# Editing a nanobody against Hfq

The target is the RNA-binding protein Hfq from Acidobacteriota.

Target sequence: MEKQTAQNIQDAFLNSARRERHSVVIHLLQGSTLAGRIKSFDKFSVLLDVGGQDFLIFKHAISTISQERKKTETE

Starting nanobody, numbered sequentially along the chain: QVQLVESGGGLVQAGGSLRLSCAASGKTSGILVMGWYRQAPGKQRELVAAIANSGRTGYGDFVKGRFTISRGNAKNTVYLQMNSLSVEDTAVYYCAAGHFDLNGPGGFAEKYMTYWGQGTQVTVSS

Co-folded model of the target and the binder:
Amino acid sequence: MEKQTAQNIQDAFLNSARRERHSVVIHLLQGSTLAGRIKSFDKFSVLLDVGGQDFLIFKHAISTISQERKKTETE
Amino acid sequence: QVQLVESGGGLVQAGGSLRLSCAASGKTSGILVMGWYRQAPGKQRELVAAIANSGRTGYGDFVKGRFTISRGNAKNTVYLQMNSLSVEDTAVYYCAAGHFDLNGPGGFAEKYMTYWGQGTQVTVSS
């Protein structure tokens, strides 16, 4: 039994969130939470825009990332 | 941008109560914390009460049991119920909102707040 997938669930999620300019909520392993928009990411890091400031978040400190949504209907 | 509008301040006799309200409008989707901070003449601004979307709350040490922060059902509104007021509670009370819900001591410090209201005066007379 092998996993041959080159990646990509993480990259696909992060790219989708970045391109759609969705606000995301990032939960850190220590329990703290922050919300902002993904500017870029690489193998080890996510760069987040929080209220006009850049935050570099190291992926090893992240528990979950969710997309911030107010509603599901068309807006 | 986010606008915060405070209301409910005013003059009250010692021992009395006031309820402050703050409504957030604009691009509020990333706000994780709202709270109240106060500044008396000649003093530094200090945390009164804050509440996170998670439900976690924090209060300044001087508050202990007298004030309660709560979140409104609709929209991005918070309330501060202030009971047993004394002259030493006289100050300008500011609503603030931020993008960080930080665990641990000092997680509600004002430096983590991004948006600030104009402030509302609370004056407690003896």

Every structure and outcome here comes from computation, with nothing measured at the bench.

## 1. D101L/N103Y

Q: What does D101L/N103Y do in the nanobody's CDR3 loop?

A: It ranks worse than the start, which remains the baseline. Asp101 makes a backbone-to-backbone hydrogen bond with target Thr33, while Asn103 hydrogen-bonds to Hfq's Gln30 and Ser32 and rests against Gly31. The mutant cannot be placed reliably on the target, and neither edit can be blamed alone.

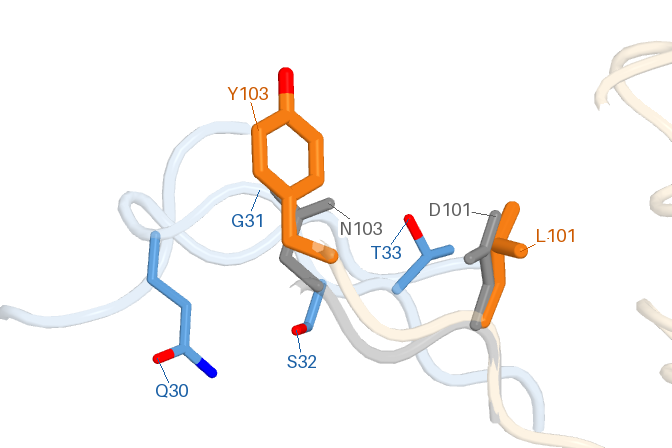
D101L/N103Y beside target Gln30 to Thr33, with old side chains in gray, new ones in orange and target residues in blue. Throughout, dashed lines are the polar contacts of just the one model drawn; the description keeps to bonds found in a majority of the models.

## 2. K27A/L32Q

Q: How does K27A/L32Q fare in CDR1?

A: Predicted binding is weaker. Ala27 removes a positive charge near target Arg37, but Gln32 replaces a leucine nestled against Hfq's Thr33, Leu34 and Ala35. Losing that nonpolar contact may outweigh any relief from repulsion, though the mutant's binding geometry is uncertain.

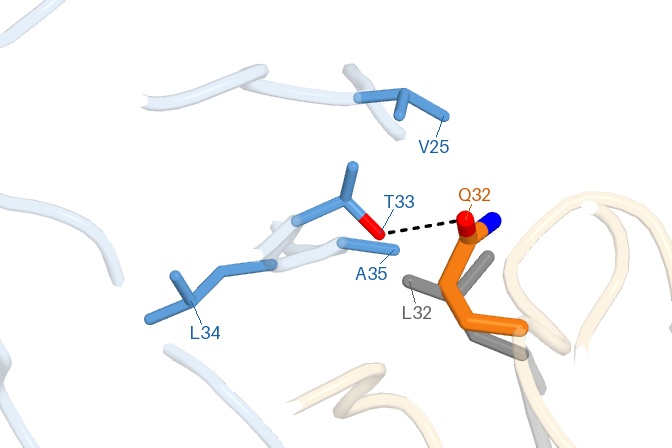
L32Q with target Val25, Thr33, Leu34 and Ala35.

## 3. D101Y/N103I

Q: What happens with D101Y/N103I?

A: This mutant ranks better and becomes the baseline. Tyr101 keeps the backbone bond to target Thr33, adding packing and further hydrogen bonding there. Ile103 gives up asparagine's bond to target Gln30 but lies against both Gly31 and Ser32. Binder Lys27 also no longer sits close to target Arg37. Any of these changes could contribute.

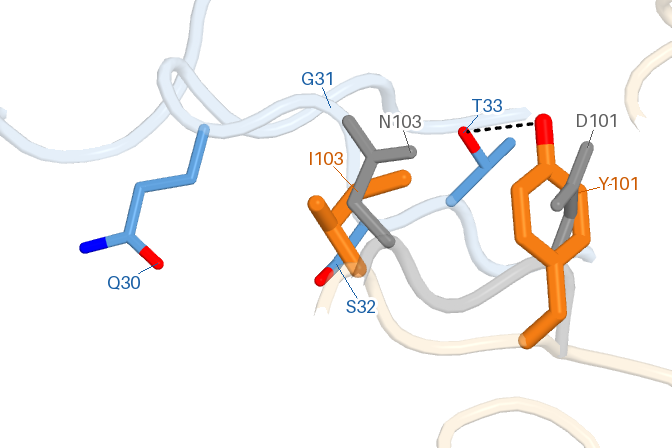
D101Y/N103I alongside target Gln30 to Thr33.

## 4. F100W

Q: What is the effect of F100W, which enlarges an aromatic ring in CDR3?

A: It is predicted to be strongly deleterious. Phe100 sits on a hydrophobic patch formed by Hfq's Leu34, Val50 and Phe55. With tryptophan, no dependable binding arrangement emerges, suggesting that its larger ring system fits the patch poorly.

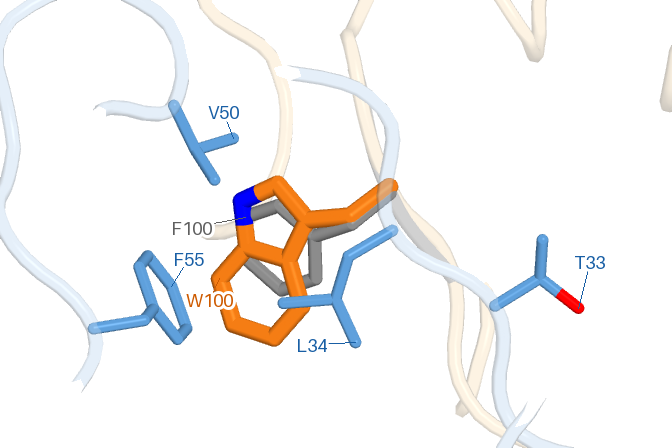
F100W near target Leu34, Val50 and Phe55.

## 5. I103Q

Q: How does I103Q, a swap to a polar side chain, compare?

A: It ranks worse, so Ile103 stays. The mutant's placement is unresolved, but a long, flexible glutamine plausibly covers target Gly31 and Ser32 less well than the compact, nonpolar isoleucine does.

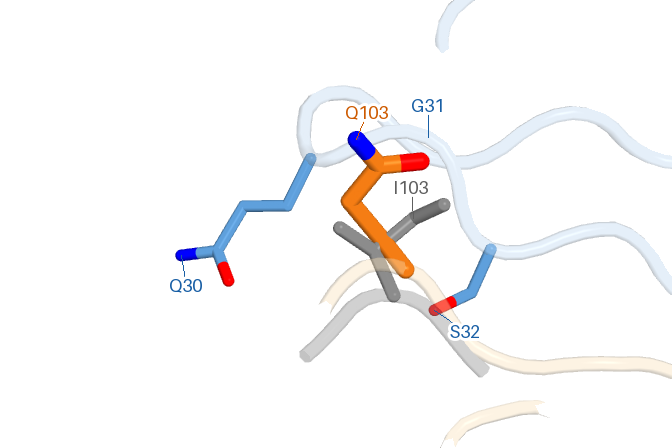
I103Q next to target Gln30, Gly31 and Ser32.

## 6. L32K

Q: What if L32K puts a charge into CDR1?

A: Predicted binding is much weaker, and the nanobody has no clear position on Hfq. Leu32 normally covers target Thr33, Leu34 and Ala35. Lysine would probably have to shed water against this largely nonpolar stretch, a costly step for a charged group.

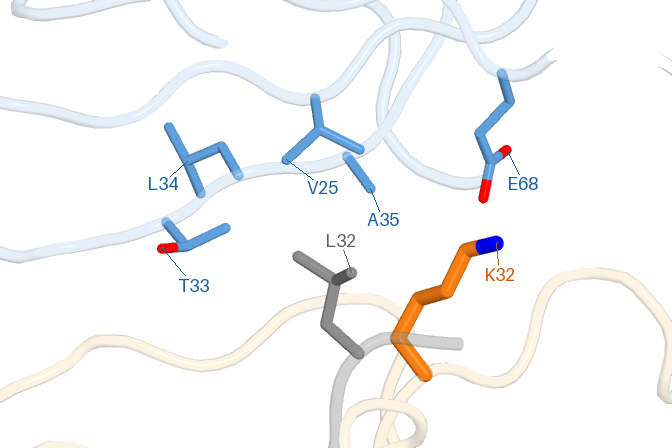
L32K with target Val25, Thr33 to Ala35, and Glu68.

## 7. H99W

Q: Where does the CDR3 edit H99W rank?

A: It ranks worse than the baseline. His99 pairs its backbone with target Ala35 and leans on Val50. Tryptophan may be too bulky to preserve that arrangement, although its own contacts cannot be assigned with confidence.

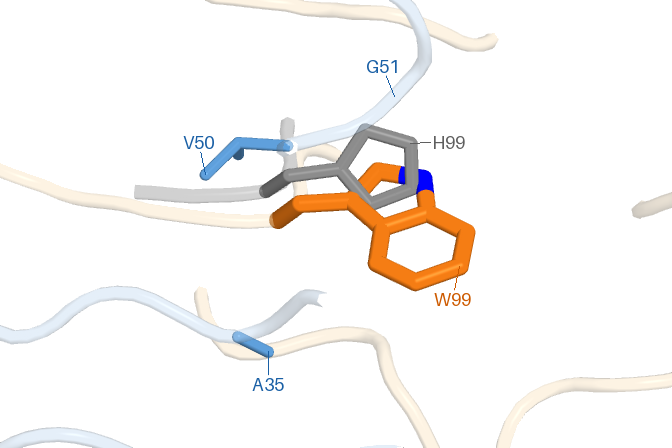
H99W near target Ala35, Val50 and Gly51.

## 8. H99L/Y101D/L102F

Q: What comes of making H99L/Y101D/L102F together?

A: The combination is predicted to be beneficial and is carried forward. Leu99 retains the contacts with target Ala35 and Val50, and its nonpolar side chain may suit the valine better. The restored Asp101 keeps only the backbone bond to target Thr33, while Phe102 grazes Hfq's Gln30 as well as Ser32.

Elsewhere, the Ile103 backbone gains a hydrogen bond to target Gln30, and binder Lys27 is again near target Arg37. Credit cannot be divided among the edits.

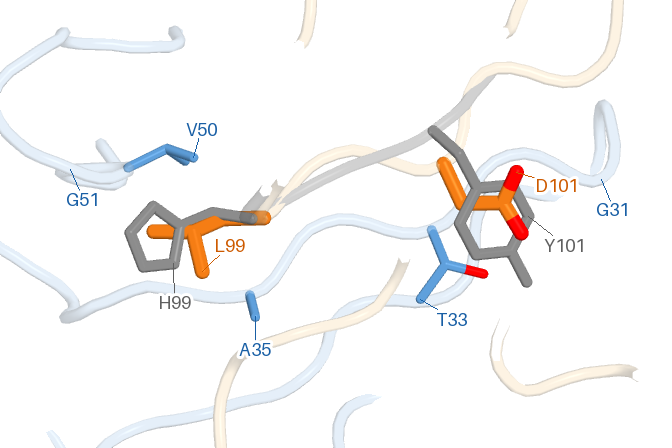
H99L and Y101D with target Thr33, Ala35 and Val50.

## 9. L99D

Q: How does the interface respond to an acidic side chain, with L99D?

A: The mutant ranks far worse and yields no trustworthy complex. Leu99 offers target Val50 a hydrophobic partner beside the backbone bond to Ala35. Aspartate would bring a charge to that spot, where partial burial is likely to be unfavorable.

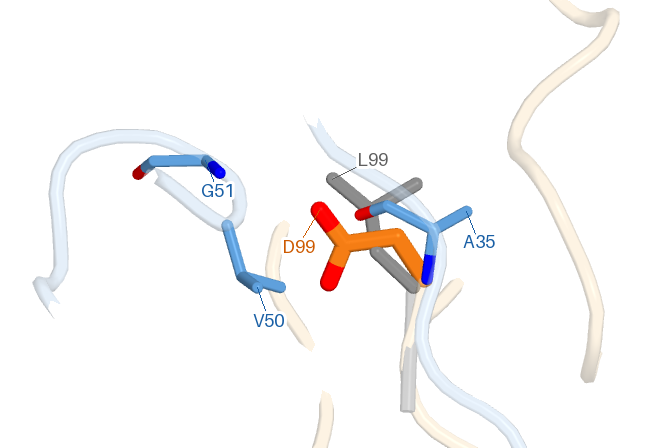
L99D laid onto the earlier design's pose, beside target Ala35, Val50 and Gly51.

## 10. I103V

Q: What does trimming a carbon with I103V do?

A: Predicted binding is stronger, and Val103 joins the baseline. Like isoleucine, it bonds through its backbone to target Gln30 and Ser32 and sits against Gly31 and Ser32. The smaller side chain may fit more comfortably, but the unchanged contacts do not explain the gain.

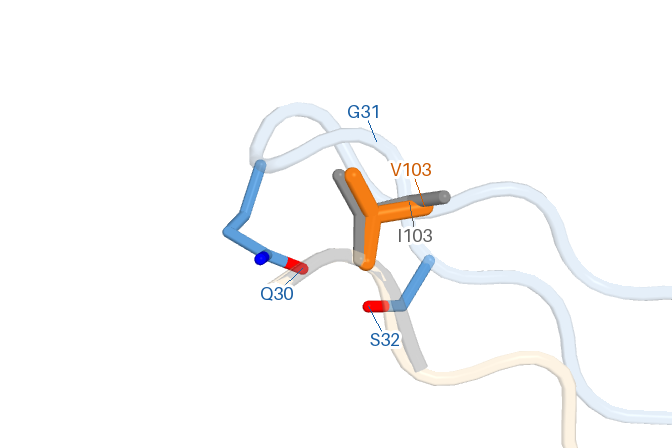
I103V against target Gln30, Gly31 and Ser32.

## 11. S29N/F102Y

Q: How does S29N/F102Y, spanning CDR1 and CDR3, perform?

A: It ranks better, and both edits are kept. Ser29 already hydrogen-bonds to target Glu68, and the larger Asn29 adds packing against that residue. Tyr102, like phenylalanine, only brushes target Gln30 and Ser32. The visible change is at position 29, but that does not establish which edit matters.

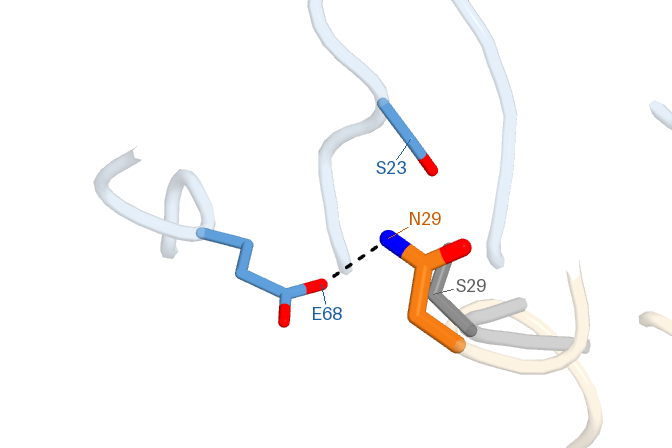
S29N with target Ser23 and Glu68.

## 12. L99Y

Q: What happens when L99Y introduces an aromatic ring?

A: The edit is predicted to be deleterious. Tyr99 preserves the backbone bond to target Ala35 and spreads its packing from Val50 onto Ala35 and Gly51. These contacts offer no clear reason for the drop, and they show that touching more of the target need not improve a design.

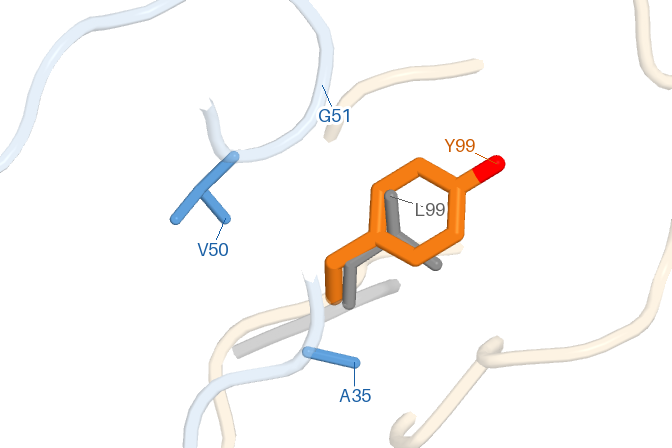
L99Y beside target Ala35, Val50 and Gly51.

## 13. L32Q/L99K

Q: What follows from replacing two leucines with L32Q/L99K?

A: Predicted binding is far weaker, with no reliable placement of the nanobody. The edits remove hydrophobic partners for Hfq's Thr33 to Ala35 stretch and for Val50. Their shares are unknown, but the result agrees with L32K and L99D in suggesting that both sites prefer nonpolar side chains.

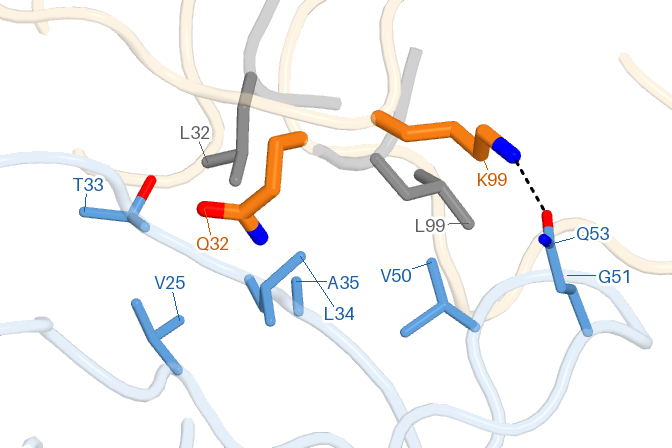
L32Q/L99K around target Thr33, Leu34, Ala35 and Val50.

## 14. N29S/L99H

Q: How does N29S/L99H, which restores two starting residues, compare?

A: It ranks worse. Ser29 has no consistent hold on the target, whereas Asn29 engages Hfq's Glu68. His99 keeps the backbone bond to target Ala35 and touches both Ala35 and Val50. The lost Glu68 contact, the more polar residue at 99, or both could be responsible.

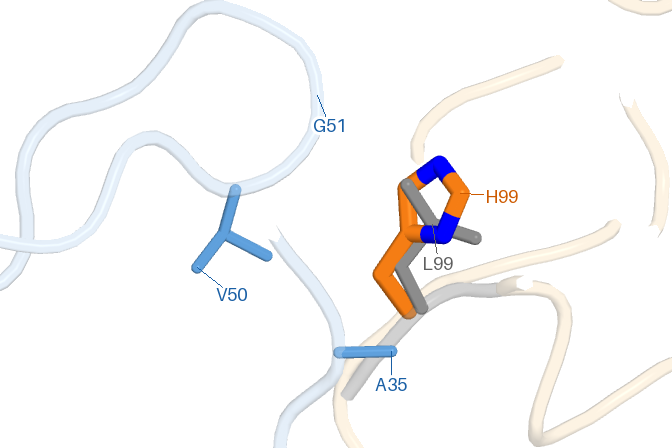
L99H next to target Ala35, Val50 and Gly51.

## 15. D101K

Q: What does the charge reversal D101K do?

A: It is predicted to be strongly deleterious. Lys101 retains aspartate's backbone bond to target Thr33 and even adds packing there, so the contacts do not account for the loss. A longer-range electrostatic penalty is one possibility.

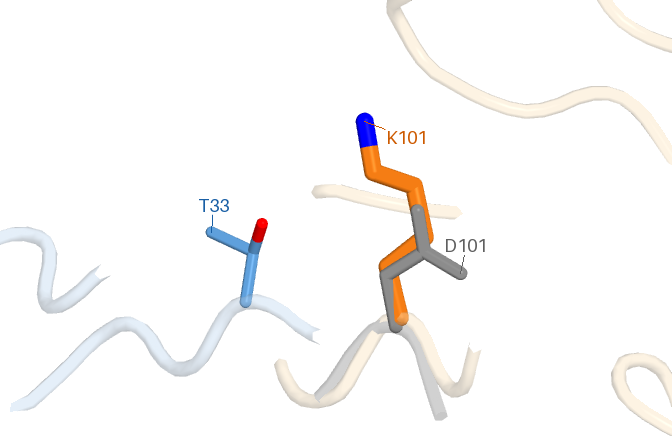
D101K beside target Thr33.

## 16. F100V/V103H

Q: Where does F100V/V103H land?

A: It ranks far worse. Val100 still reaches target Leu34 and Phe55, but has less surface to offer than phenylalanine. His103 keeps the packing and the bond to target Ser32, while exchanging the Gln30 hydrogen bond for one to the Gly31 backbone. Thinner hydrophobic coverage and altered bonding may both contribute.

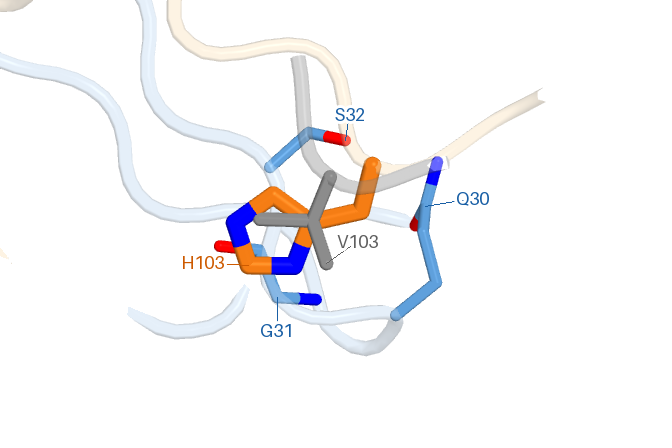
V103H with target Gln30, Gly31 and Ser32.

## 17. N29S/F100I/Y102L

Q: What is the combined effect of N29S/F100I/Y102L?

A: Predicted binding is much weaker. Ser29 hydrogen-bonds to target Glu68 without asparagine's packing. Ile100 contacts target Val50 along with Leu34 and Phe55, and Leu102 merely skims target Ser32.

The unedited Val103 also loses its bond to Hfq's Gln30 and its packing against Ser32. This suggests a shift along CDR3, though it cannot be traced to one edit.

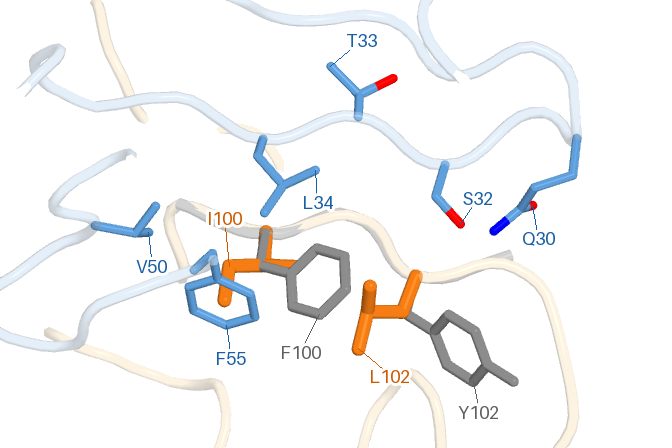
F100I and Y102L near target Ser32, Leu34, Val50 and Phe55.

## 18. L99I/F100L

Q: How does L99I/F100L fare, with both positions staying hydrophobic?

A: This pair ranks far worse, and its contacts are too uncertain to read. In the baseline, Leu99 meets target Ala35 and Val50, and Phe100 meets target Leu34 and Phe55. The edits move a branch closer to the backbone and remove a flat ring, so shape appears to matter alongside hydrophobicity.

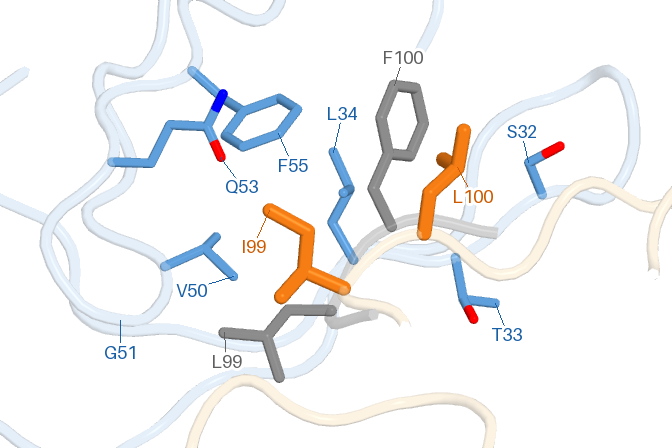
L99I/F100L among target Leu34, Val50, Gly51 and Phe55.

## 19. T114G

Q: What about T114G, near the end of CDR3?

A: It is predicted to be deleterious, and Thr114 stays. Threonine makes only glancing contact with target Gly51, and glycine has no persistent target contact. So small a contact hardly explains the result, and glycine may instead make the loop more flexible.

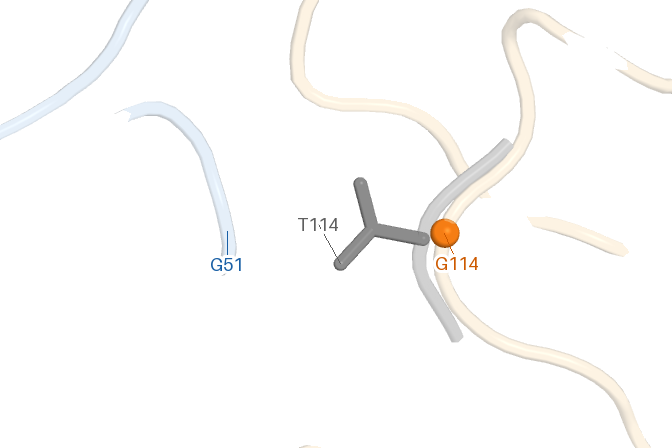
T114G near target Gly51.

## The final design

The best design is mutant 11, which ranks far better than the start and has a confidently predicted interface. Its net edits are S29N/H99L/L102Y/N103V.

Final sequence: QVQLVESGGGLVQAGGSLRLSCAASGKTNGILVMGWYRQAPGKQRELVAAIANSGRTGYGDFVKGRFTISRGNAKNTVYLQMNSLSVEDTAVYYCAAGLFDYVGPGGFAEKYMTYWGQGTQVTVSS

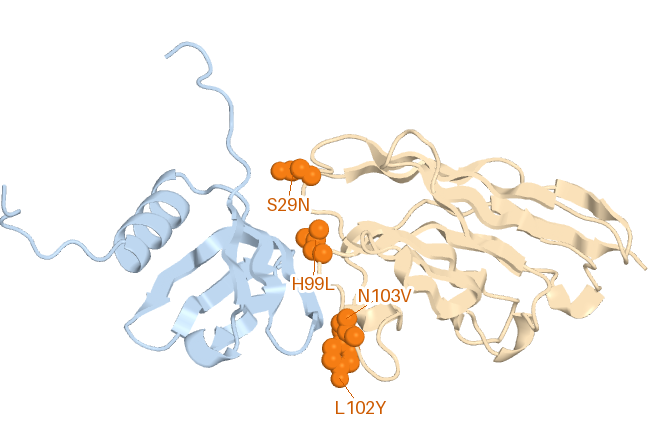
The whole final complex, with Hfq in pale blue, the nanobody in pale orange and side chains that differ from the start as orange spheres.

## What Hfq wants from a binder

The predictions favor a CDR3 that runs along Hfq's Gly31 to Ala35 strand. Backbone hydrogen bonds link binder position 99 to target Ala35, 101 to Thr33, and 103 to Gln30 and Ser32.

Around those bonds, they favor nonpolar side chains of particular shapes: Leu32 against target Thr33 to Ala35, Leu99 against target Val50, Phe100 on target Leu34 and Phe55, and a small, branched Val103 over target Gly31 and Ser32. The best design also has Asp101, a polar Asn29 meeting target Glu68, and a lightly engaged Tyr102, although the last two are never tested alone.

The edits predicted to weaken binding show what to avoid: lysine at binder position 32 or 101, aspartate or a large aromatic at 99, glutamine at 103 and glycine at 114. Phe100 is best left in place, since every mutant that replaces it, alone or with other edits, ranks far worse.